The target is an mRNA interferase from Bacteroidota, or possibly one domain of it: MVTKPFEIYLANLNQKKGHEVGKTRPVVVVHSQLIEGLLTTSMICPITTQLSSATLLRVHIPFQDAATTGLSGPSDVIVDQIRSIDNQRLIKKLGELPSAQAEQLQKNLQTILAV

The starting binder is an antibody Fv: VH: EVQLQESGPSLVKPSQTLSLTCSVTGDDFNNAFWSWIRKFPGNKLEYMGYILFFGLTVYHPSLKSRISITRDTSKNQHYLQLSSVTTEDTATYYCANGLFGYWGEGTLVTVSA VL: DIVLTQSPATLSVTPGDSVSLSCRASQSVKVLLHWYQQKSHESPRLLIKYATISMSGIPSRFSGSGSGTDFTLSINSVETEDFGMYFCQQRSKRPFTFGGGTKLEIK

Structure prediction before any mutation:
């Protein structure tokens, strides 16, 4: 599987032992600003519907973009929870981050990573 | 729960290379950002550097000529090498995962003849 | 390098006292200032990120304030488990730097 920058996927983020189902949530792929390569993993930021006013740590995705994003409601990208996940945890593509939010996410990541 | 453990020699002779391994275990860990920090006698902390999942390294300028941070993602390990050590490199060495994430227990390394 | 100056170096208090720990940066770090606690024989624990945001599981008696160059960690009603070292860290500019620490000890 090859992921592209700023694509939104449904992903299984938390593995639970036993009979529990892991937590599933939308994520946005962010590796385009850092690297493109032949990886079996993707850099992602989780997306949440629990909105916050913290603009450095959050990029707001308004619901009006739902046709592009595939999200079911207003959402925030959780910028400081950036992580790498195995591509096998990506369930399906939901859509893409609009260009304005993608630019903002890139700026916020550069700030918190000091790169 | 994520657990980090530093391993390596506790005594290193001057002019040798200090080599440490950080092993990460647990169900939900961040392998995007891996750092090494050391604490000198007297409680001074120094952020030595970090490596991102795609191999980009950033090093403290004073260490740039002597430090190497590498990783093996298949083993969930990352490594510190610090060459040409002196007694001034005696410290407790910590690995850390994530932007602010989990710190290991730390390992004291003494540089002594 | 950005120098972080913590004061006081040592703070001796009785459990139940409320205290404030200072961190002053040599140049603006905006809100990219973080607070750690380190108790004896333990690894550092992040208390507050981005000057004011408490980490999950941190007691509500801890709070952070400030921006730019002047930052404060406040502890309302110190408990015996709070004694130890406190460090501030900036991640605004490389190299990332720590303050010299404040030792919180029993009077």
């Amino acid at each position: 599987m090859v992921t592209k920058p700023f694509e939104i996927y449904l992903a299984n983020l938390n593995q639970k032992k036993g009979h529990e189902v892991g937590k599933t949530r939308p994520v946005v792929v962010v590796h385009s600003q850092l690297i493109e390569g032949l990886l079996t993993t993707s850099m992602i930021c989780p997306i949440t519907t629990q909105l916050s006013s913290a603009t450095l740590l959050r990029v707001h995705i308004p619901f009006q973009d739902a046709a592009t994003t595939g999200l079911s409601g207003p959402s925030d990208v959780i910028v400081d929870q950036i992580r790498s996940i195995d591509n096998q945890r990506l369930i399906k593509k939901l859509g893409e981050l609009p260009s304005a939010q993608a630019e903002q996410l890139q700026k916020n990541l550069q700030t918190i990573l000091a790169v | 729960e994520v657990q980090l453990q530093e391993s390596g020699p506790s005594l290193v002779k001057p002019s040798q290379t200090l080599s440490l391994t950080c092993s990460v275990t647990g169900d939900d860990f961040n392998n995007a950002f891996w750092s090494w920090i050391r604490k000198f006698p007297g409680n001074k902390l120094e952020y030595m550097g970090y490596i991102l999942f795609f191999g980009l390294t950033v090093y403290h300028p004073s260490l740039k000529s002597r430090i190497s941070i590498t990783r093996d993602t298949s083993k969930n390990q990352h490594y510190l090498q610090l060459s040409s050590v002196t007694t001034e490199d005696t410290a407790t060495y910590y690995c850390a995962n994530g932007l602010f994430g989990y710190w290991g227990e730390g390992t004291l390394v003494t540089v002594s003849a | 390098d950005i120098v972080l100056t913590q004061s006081p170096a040592t703070l001796s208090v009785t459990p139940g006292d409320s205290v404030s720990l200072s961190c002053r940066a040599s140049q603006s770090v905006k809100v990219l200032l973080h607070w750690y606690q380190q108790k004896s024989h333990e690894s550092p624990r992040l208390l507050i990120k981005y000057a004011t945001i408490s980490m999950s599981g941190i007691p509500s008696r801890f709070s952070g304030s400030g921006s730019g160059t002047d930052f404060t960690l406040s502890i309302n009603s110190v408990e015996t488990e709070d004694f130890g070292m406190y460090f501030c860290q900036q991640r605004s500019k490389r190299p990332f730097t720590f303050g010299g620490g404040t030792k919180l000890e029993i009077k």

The site includes a helical stretch near the target's C-terminus, Thr111 to Leu113, and the following Ala114. Other parts of it supply hydrophobic side chains, such as Ile35, Met43, Leu56 and Leu57, and a more polar segment from Asp80 to Ser84.

Binder residues carry H: or L: for the heavy or light chain and are numbered sequentially along each chain, while unprefixed residues belong to the target. All structures and binding outcomes here are computed, and none comes from an experiment. Each variant is made from the best design so far, the incumbent, and compared with it.

## Variant 1: H:53, H:99 and L:91

The variant with H:Phe53Leu, H:Leu99Met and L:Arg91Glu is predicted to be a far weaker binder than the starting design. Originally, H:Phe53 rests against Ile35, Leu39, Met43 and Ser84, H:Leu99 meets Asp80 and Leu113, and L:Arg91 grazes Thr111 and Ala114. The variant cannot be placed reliably on the target. Losing the ring, reshaping the leucine or reversing the charge could each be responsible, and the starting design stays.

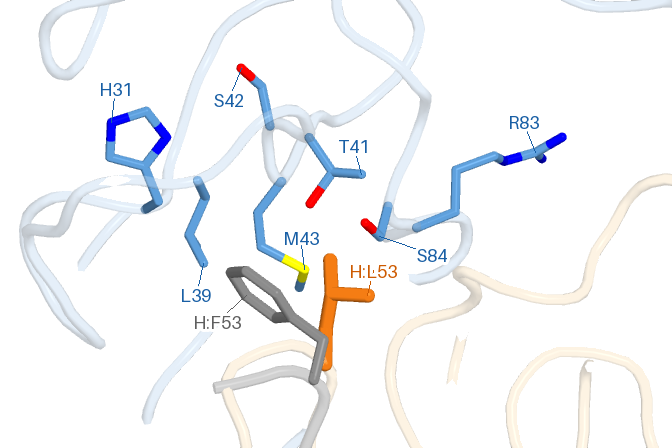
H:Phe53Leu laid onto the earlier pose, with the old side chain gray, the new one orange, and target residues including Leu39, Met43 and Ser84 blue. Dashes in these pictures mark polar contacts in a single prediction; the description keeps to bonds found in a majority of the models.

## Variant 2: H:31

When H:Asn31Ser is introduced, predicted binding holds about steady. Both small polar side chains only brush Ser84, which suggests that little depends on the choice between them. The replacement is not kept.

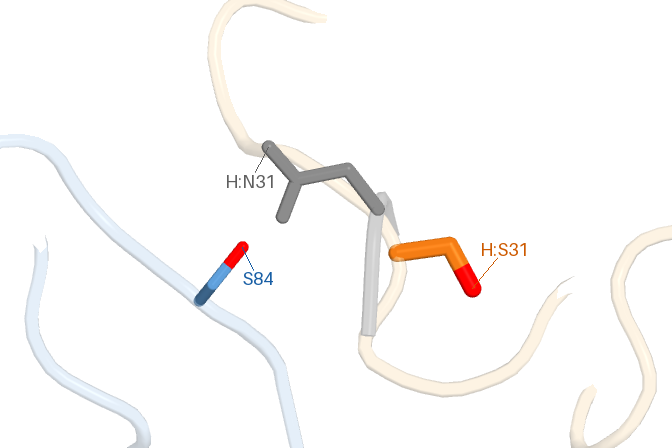
H:Asn31Ser beside target Ser84.

## Variant 3: H:54 and H:100

With H:Phe54Tyr and H:Phe100Arg, predicted affinity rises, and this variant becomes the incumbent. The ring at H:54 exchanges Ile35 for Met43. H:Phe100 has no lasting target contact, whereas the arginine hydrogen-bonds to the backbone of Ile82, despite lying near the similarly charged Arg83.

Elsewhere, L:Leu32 gains contact with Thr111, H:Leu99 leaves Asp80, and L:Arg94 loses its bond to the Ala114 backbone. The bond to Ile82 plausibly helps, but the two replacements share the credit.

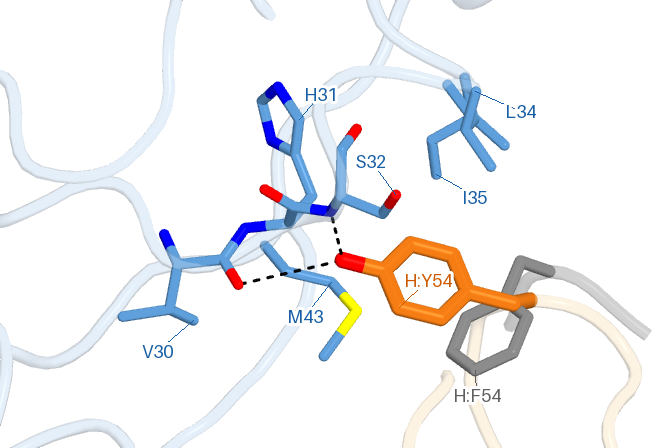
H:Phe54Tyr with target residues including His31, Ile35 and Met43.

## Variant 4: H:29

The H:Phe29Val variant roughly keeps its predicted affinity. In the incumbent, the phenylalanine lies against Leu13, Arg83, Ile85 and Arg89, while the shorter valine finds no regular partner. The H:Asp28 salt bridge to Arg89 also goes, as do the H:Tyr50 bond to the Ala114 backbone and the H:Leu99 contact with Leu113. L:Arg94 regains its bond to Ala114. The contacts do not explain why these losses cost so little. The incumbent stays.

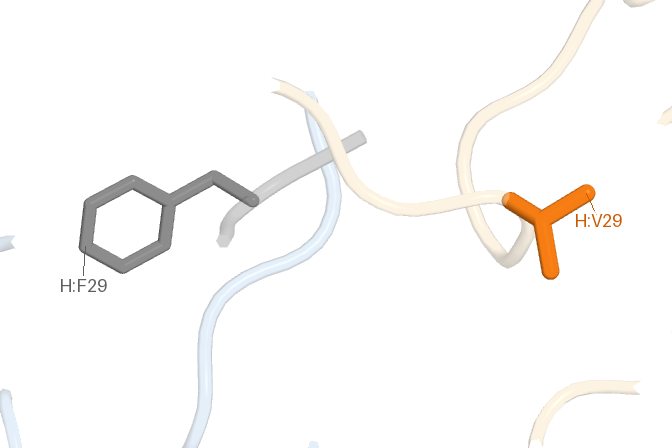
H:Phe29Val, with the old binder laid onto the new pose and no target residue near enough to draw.

## Variant 5: H:54, L:50 and L:96

In the predictions, the combination of H:Tyr54Met, L:Tyr50Phe and L:Phe96Leu looks like an improvement, and all three are carried forward. H:Met54 gives up the contact with Met43, L:Phe50 keeps Leu56, Leu57 and Ile112, and L:Leu96 only skims Ala114, where the ring sits snugly.

The new contacts appear elsewhere. H:Phe53 reaches Leu113 and L:Arg91 hydrogen-bonds to the Ile112 backbone, although H:Tyr50 and H:Leu99 lose their hold on Leu113. Smaller side chains may let the interface settle differently, but no replacement can be singled out.

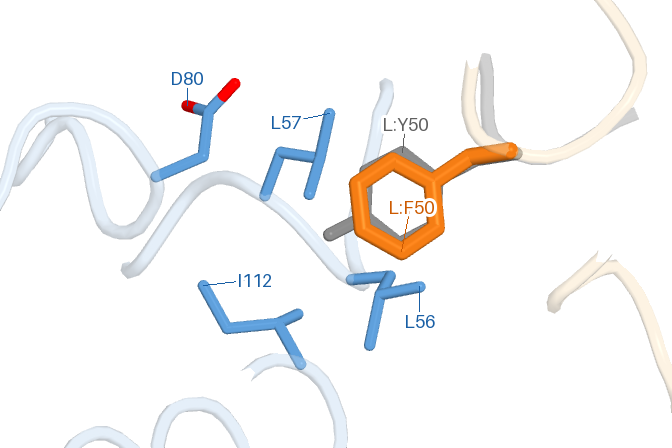
L:Tyr50Phe with target Leu56, Leu57, Asp80 and Ile112.

## Variant 6: H:99 and L:32

The variant carrying H:Leu99Asn and L:Leu32Arg is modelled as a severely compromised binder and is dropped. In the incumbent, these leucines lie against Ile112 and Thr111, respectively. The variant yields no dependable bound structure. Polar or charged groups are costly to bury without partners, so either replacement may suit the helix surface poorly.

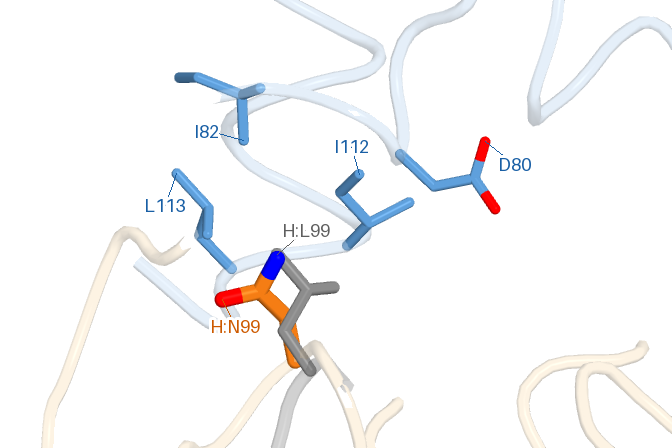
H:Leu99Asn laid onto the earlier pose, with target Asp80, Ile82, Ile112 and Leu113.

## Variant 7: L:91

Set against the incumbent, the L:Arg91Tyr variant is predicted to be a far weaker binder. The arginine's hydrogen bond to the Ile112 backbone gives way to tyrosine packing against Ile112 and Ala114, and H:Ser74 picks up Glu36. Backbone carbonyls near the end of a helix often welcome a positively charged donor, and the added packing apparently cannot substitute for one. Arginine stays.

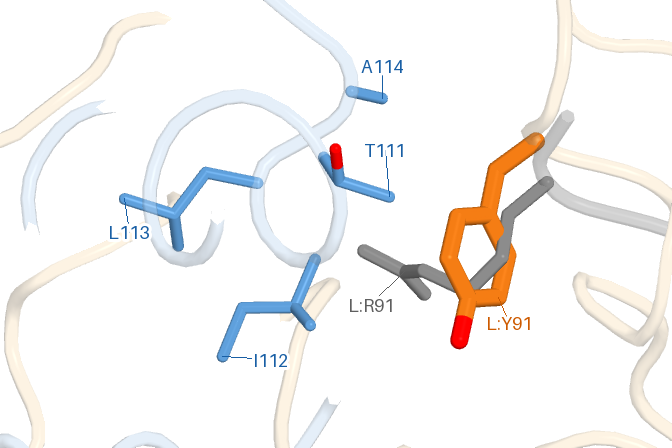
L:Arg91Tyr with target Thr111, Ile112, Leu113 and Ala114.

## Variant 8: H:58

When H:Val58Ala is introduced, computed binding improves, giving a new incumbent. Neither valine nor alanine makes sustained contact with the target. Elsewhere, H:Phe29 comes against Arg83 and L:Arg94 hydrogen-bonds to the Ala114 backbone. The effect is presumably indirect, and the contacts do not show how it arises.

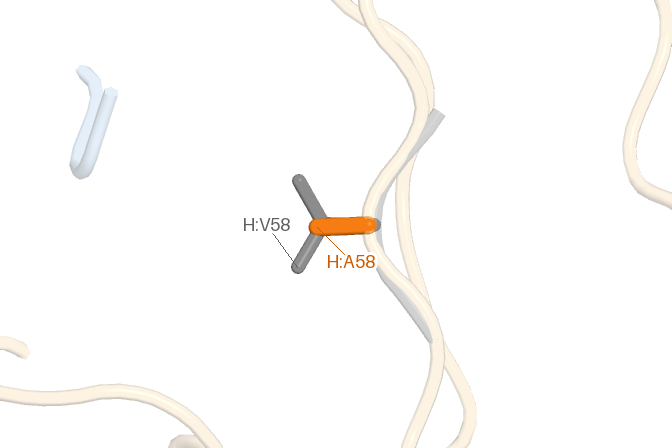
H:Val58Ala, with no target residue near enough to draw.

## Variant 9: H:29, H:32 and L:53

For the variant with H:Phe29Tyr, H:Ala32Ser and L:Ile53Leu, predicted affinity falls, so the incumbent stands. H:Tyr29 keeps Arg83 and adds Lys16. H:Ser32 retains the alanine's faint contact with Met43 but loses that with Ile82. L:Leu53 still meets Leu57, and L:Arg94 gains Val115. New hydroxyls near nonpolar surface might carry a cost, but these contacts give no clear cause.

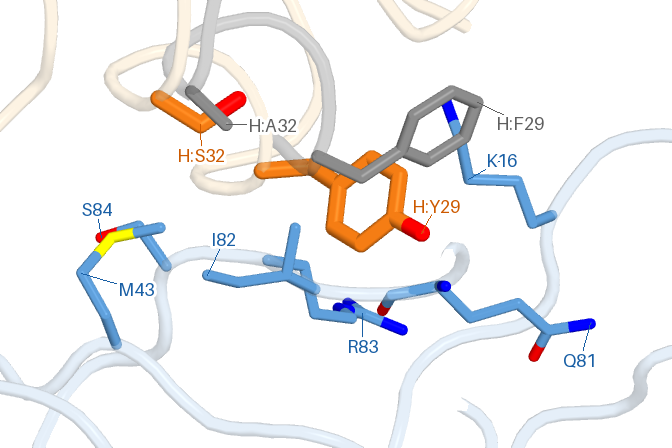
H:Phe29Tyr and H:Ala32Ser with target residues including Lys16, Met43, Ile82 and Arg83.

## Variant 10: H:29, H:33 and L:56

The variant with H:Phe29Tyr, H:Phe33Tyr and L:Ser56His loses predicted affinity and is set aside. H:Tyr29 stays on Arg83, H:Tyr33 keeps Leu113 but loses Ala114, and L:His56 reaches His19, where serine has no regular contact. H:Arg100 gains a salt bridge to Glu20 while approaching the positive Arg83, and L:Leu96 closes on Ala114.

Meanwhile, H:Phe53 leaves Leu113, and L:Arg91 and L:Arg94 lose their backbone bonds to Ile112 and Ala114. The losses around the helix end may outweigh the gains.

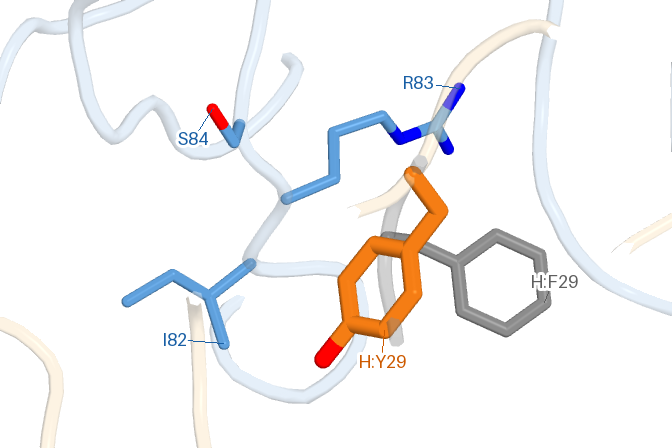
H:Phe29Tyr with target Ile82, Arg83 and Ser84.

## Variant 11: H:99 and L:49

Together, H:Leu99Tyr and L:Lys49Gly look like a large step backward in predicted binding, and neither is kept. In the incumbent, H:Leu99 sits against Ile112 and L:Lys49 forms a salt bridge with Asp80. How the variant would dock is uncertain. Glycine cannot make that bridge, and tyrosine may be too bulky for the leucine's place, so either could account for the loss.

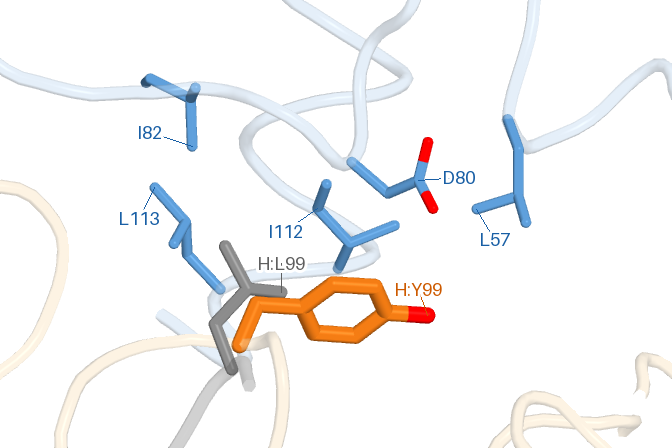
H:Leu99Tyr with target Leu57, Asp80, Ile82, Ile112 and Leu113.

## Variant 12: H:99, L:32 and L:56

The variant combining H:Leu99Ser, L:Leu32Ile and L:Ser56Leu behaves in the predictions as a badly compromised binder. The incumbent's leucines contact Ile112 and Thr111, while L:Ser56 has no consistent partner. No trustworthy complex emerges after the changes. Serine removes most of the hydrophobic surface at H:99, a plausible cause, though the other replacements may contribute. The incumbent remains.

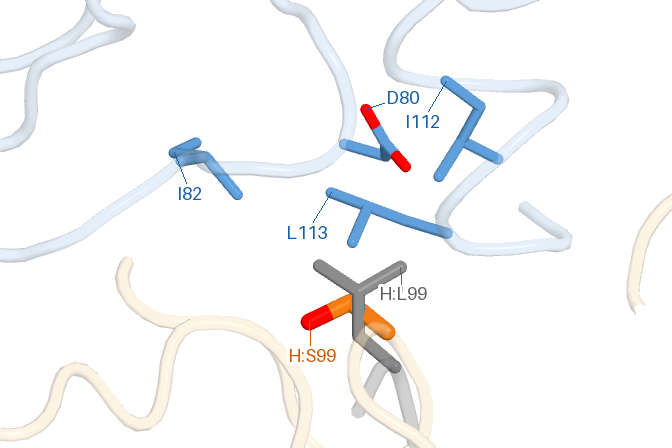
H:Leu99Ser laid onto the earlier pose, with target Asp80, Ile82, Ile112 and Leu113.

## Variant 13: L:50

The L:Phe50Tyr variant, which restores the starting residue, is predicted to bind about as well as the incumbent. Both rings cover Leu56, Leu57 and Ile112, suggesting that the hydroxyl matters little. H:Arg100 gains a salt bridge to Glu20 and L:Arg94 meets Val115, while H:Phe29 leaves Arg83 and L:Ile53 leaves Leu57. Phenylalanine is retained.

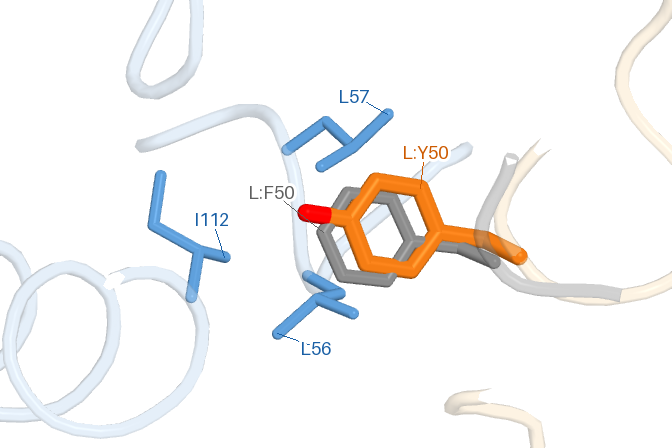
L:Phe50Tyr with target Leu56, Leu57 and Ile112.

## Variant 14: H:33

When H:Phe33Gln is introduced, predicted binding improves, and the variant becomes the incumbent. The ring's packing against Leu113 and Ala114 is exchanged for a hydrogen bond to the Leu113 backbone. H:Ala32 settles against Ile82 and L:Leu96 against Ala114, while H:Leu52 and H:Phe53 leave Leu113 and L:Arg94 loses its bond to Ala114.

Glutamine's flexible amide probably satisfies a backbone group that a ring only covers. That reading also fits the tyrosine tried here, which packs without making the bond.

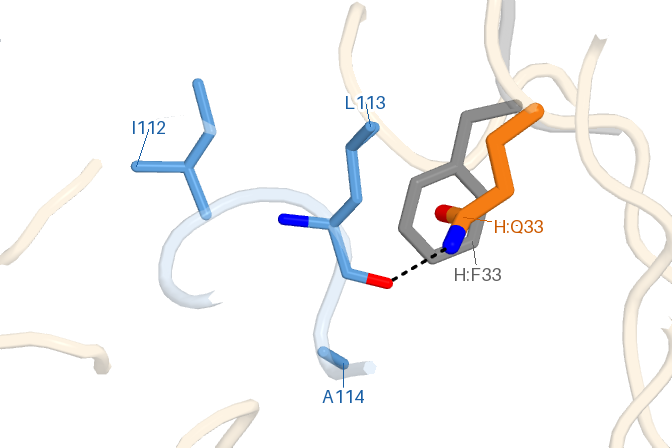
H:Phe33Gln with target Ile112, Leu113 and Ala114.

## Variant 15: H:29, H:54 and H:98

With H:Phe29Val, H:Met54Tyr and H:Gly98Gln, predicted affinity falls, and the incumbent is kept. H:Val29 loses the ring's light contacts with Ser84 and Asp86, H:Tyr54 meets His31 more fully than methionine does, and H:Ser74 leaves Glu36. Neither residue at H:98 engages the target steadily. Since H:Phe29Val alone is about neutral in an earlier incumbent, suspicion leans toward the other two. Replacing glycine could strain the loop, but the contacts do not settle the matter.

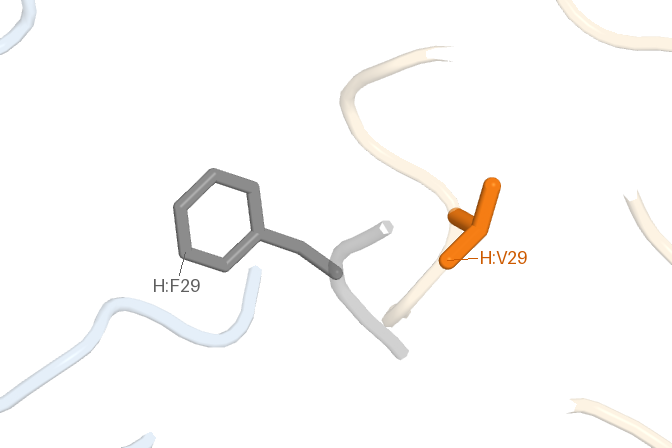
H:Phe29Val, with the old binder laid onto the new pose and no target residue within drawing range.

## What the target asks of a binder

The best design overall is variant 14: VH: EVQLQESGPSLVKPSQTLSLTCSVTGDDFNNAQWSWIRKFPGNKLEYMGYILFMGLTAYHPSLKSRISITRDTSKNQHYLQLSSVTTEDTATYYCANGLRGYWGEGTLVTVSA VL: DIVLTQSPATLSVTPGDSVSLSCRASQSVKVLLHWYQQKSHESPRLLIKFATISMSGIPSRFSGSGSGTDFTLSINSVETEDFGMYFCQQRSKRPLTFGGGTKLEIK

It carries H:Phe33Gln, H:Phe54Met, H:Val58Ala, H:Phe100Arg, L:Tyr50Phe and L:Phe96Leu. It is predicted to bind far better than the start, with a confidently modelled interface.

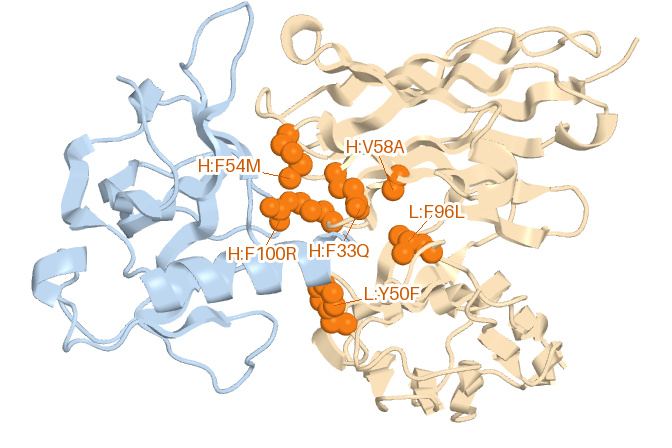
The whole final complex, with the target pale blue, the binder pale orange and the side chains that differ from the start as orange spheres.

The predictions favor side chains that hydrogen-bond to the target's backbone, especially around the helix end. H:Gln33 bonds to Leu113, H:Tyr50 to Ala114 and, away from the helix, H:Arg100 to Ile82, though only the glutamine's benefit is isolated. At L:91 they strongly prefer arginine to tyrosine, even though its bond to Ile112 is not among the final design's main contacts.

Around these bonds, the favored design places leucines at H:99, L:32 and L:96 against Ile112, Thr111 and Ala114, and the small H:Ala32 against Ile82. H:Phe53 covers His31, Met43 and Ile82, either phenylalanine or tyrosine at L:50 covers Leu57 and Ile112, and the positive L:Lys49 pairs with Asp80. Away from direct contact, alanine is preferred to valine at H:58.

The predictions argue against disturbing H:Leu99, since every variant that changes it fares far worse, although always alongside other replacements. They also give no support to chasing outlying contacts such as Lys16 or His19, or to trading a backbone hydrogen bond at the helix end for aromatic packing.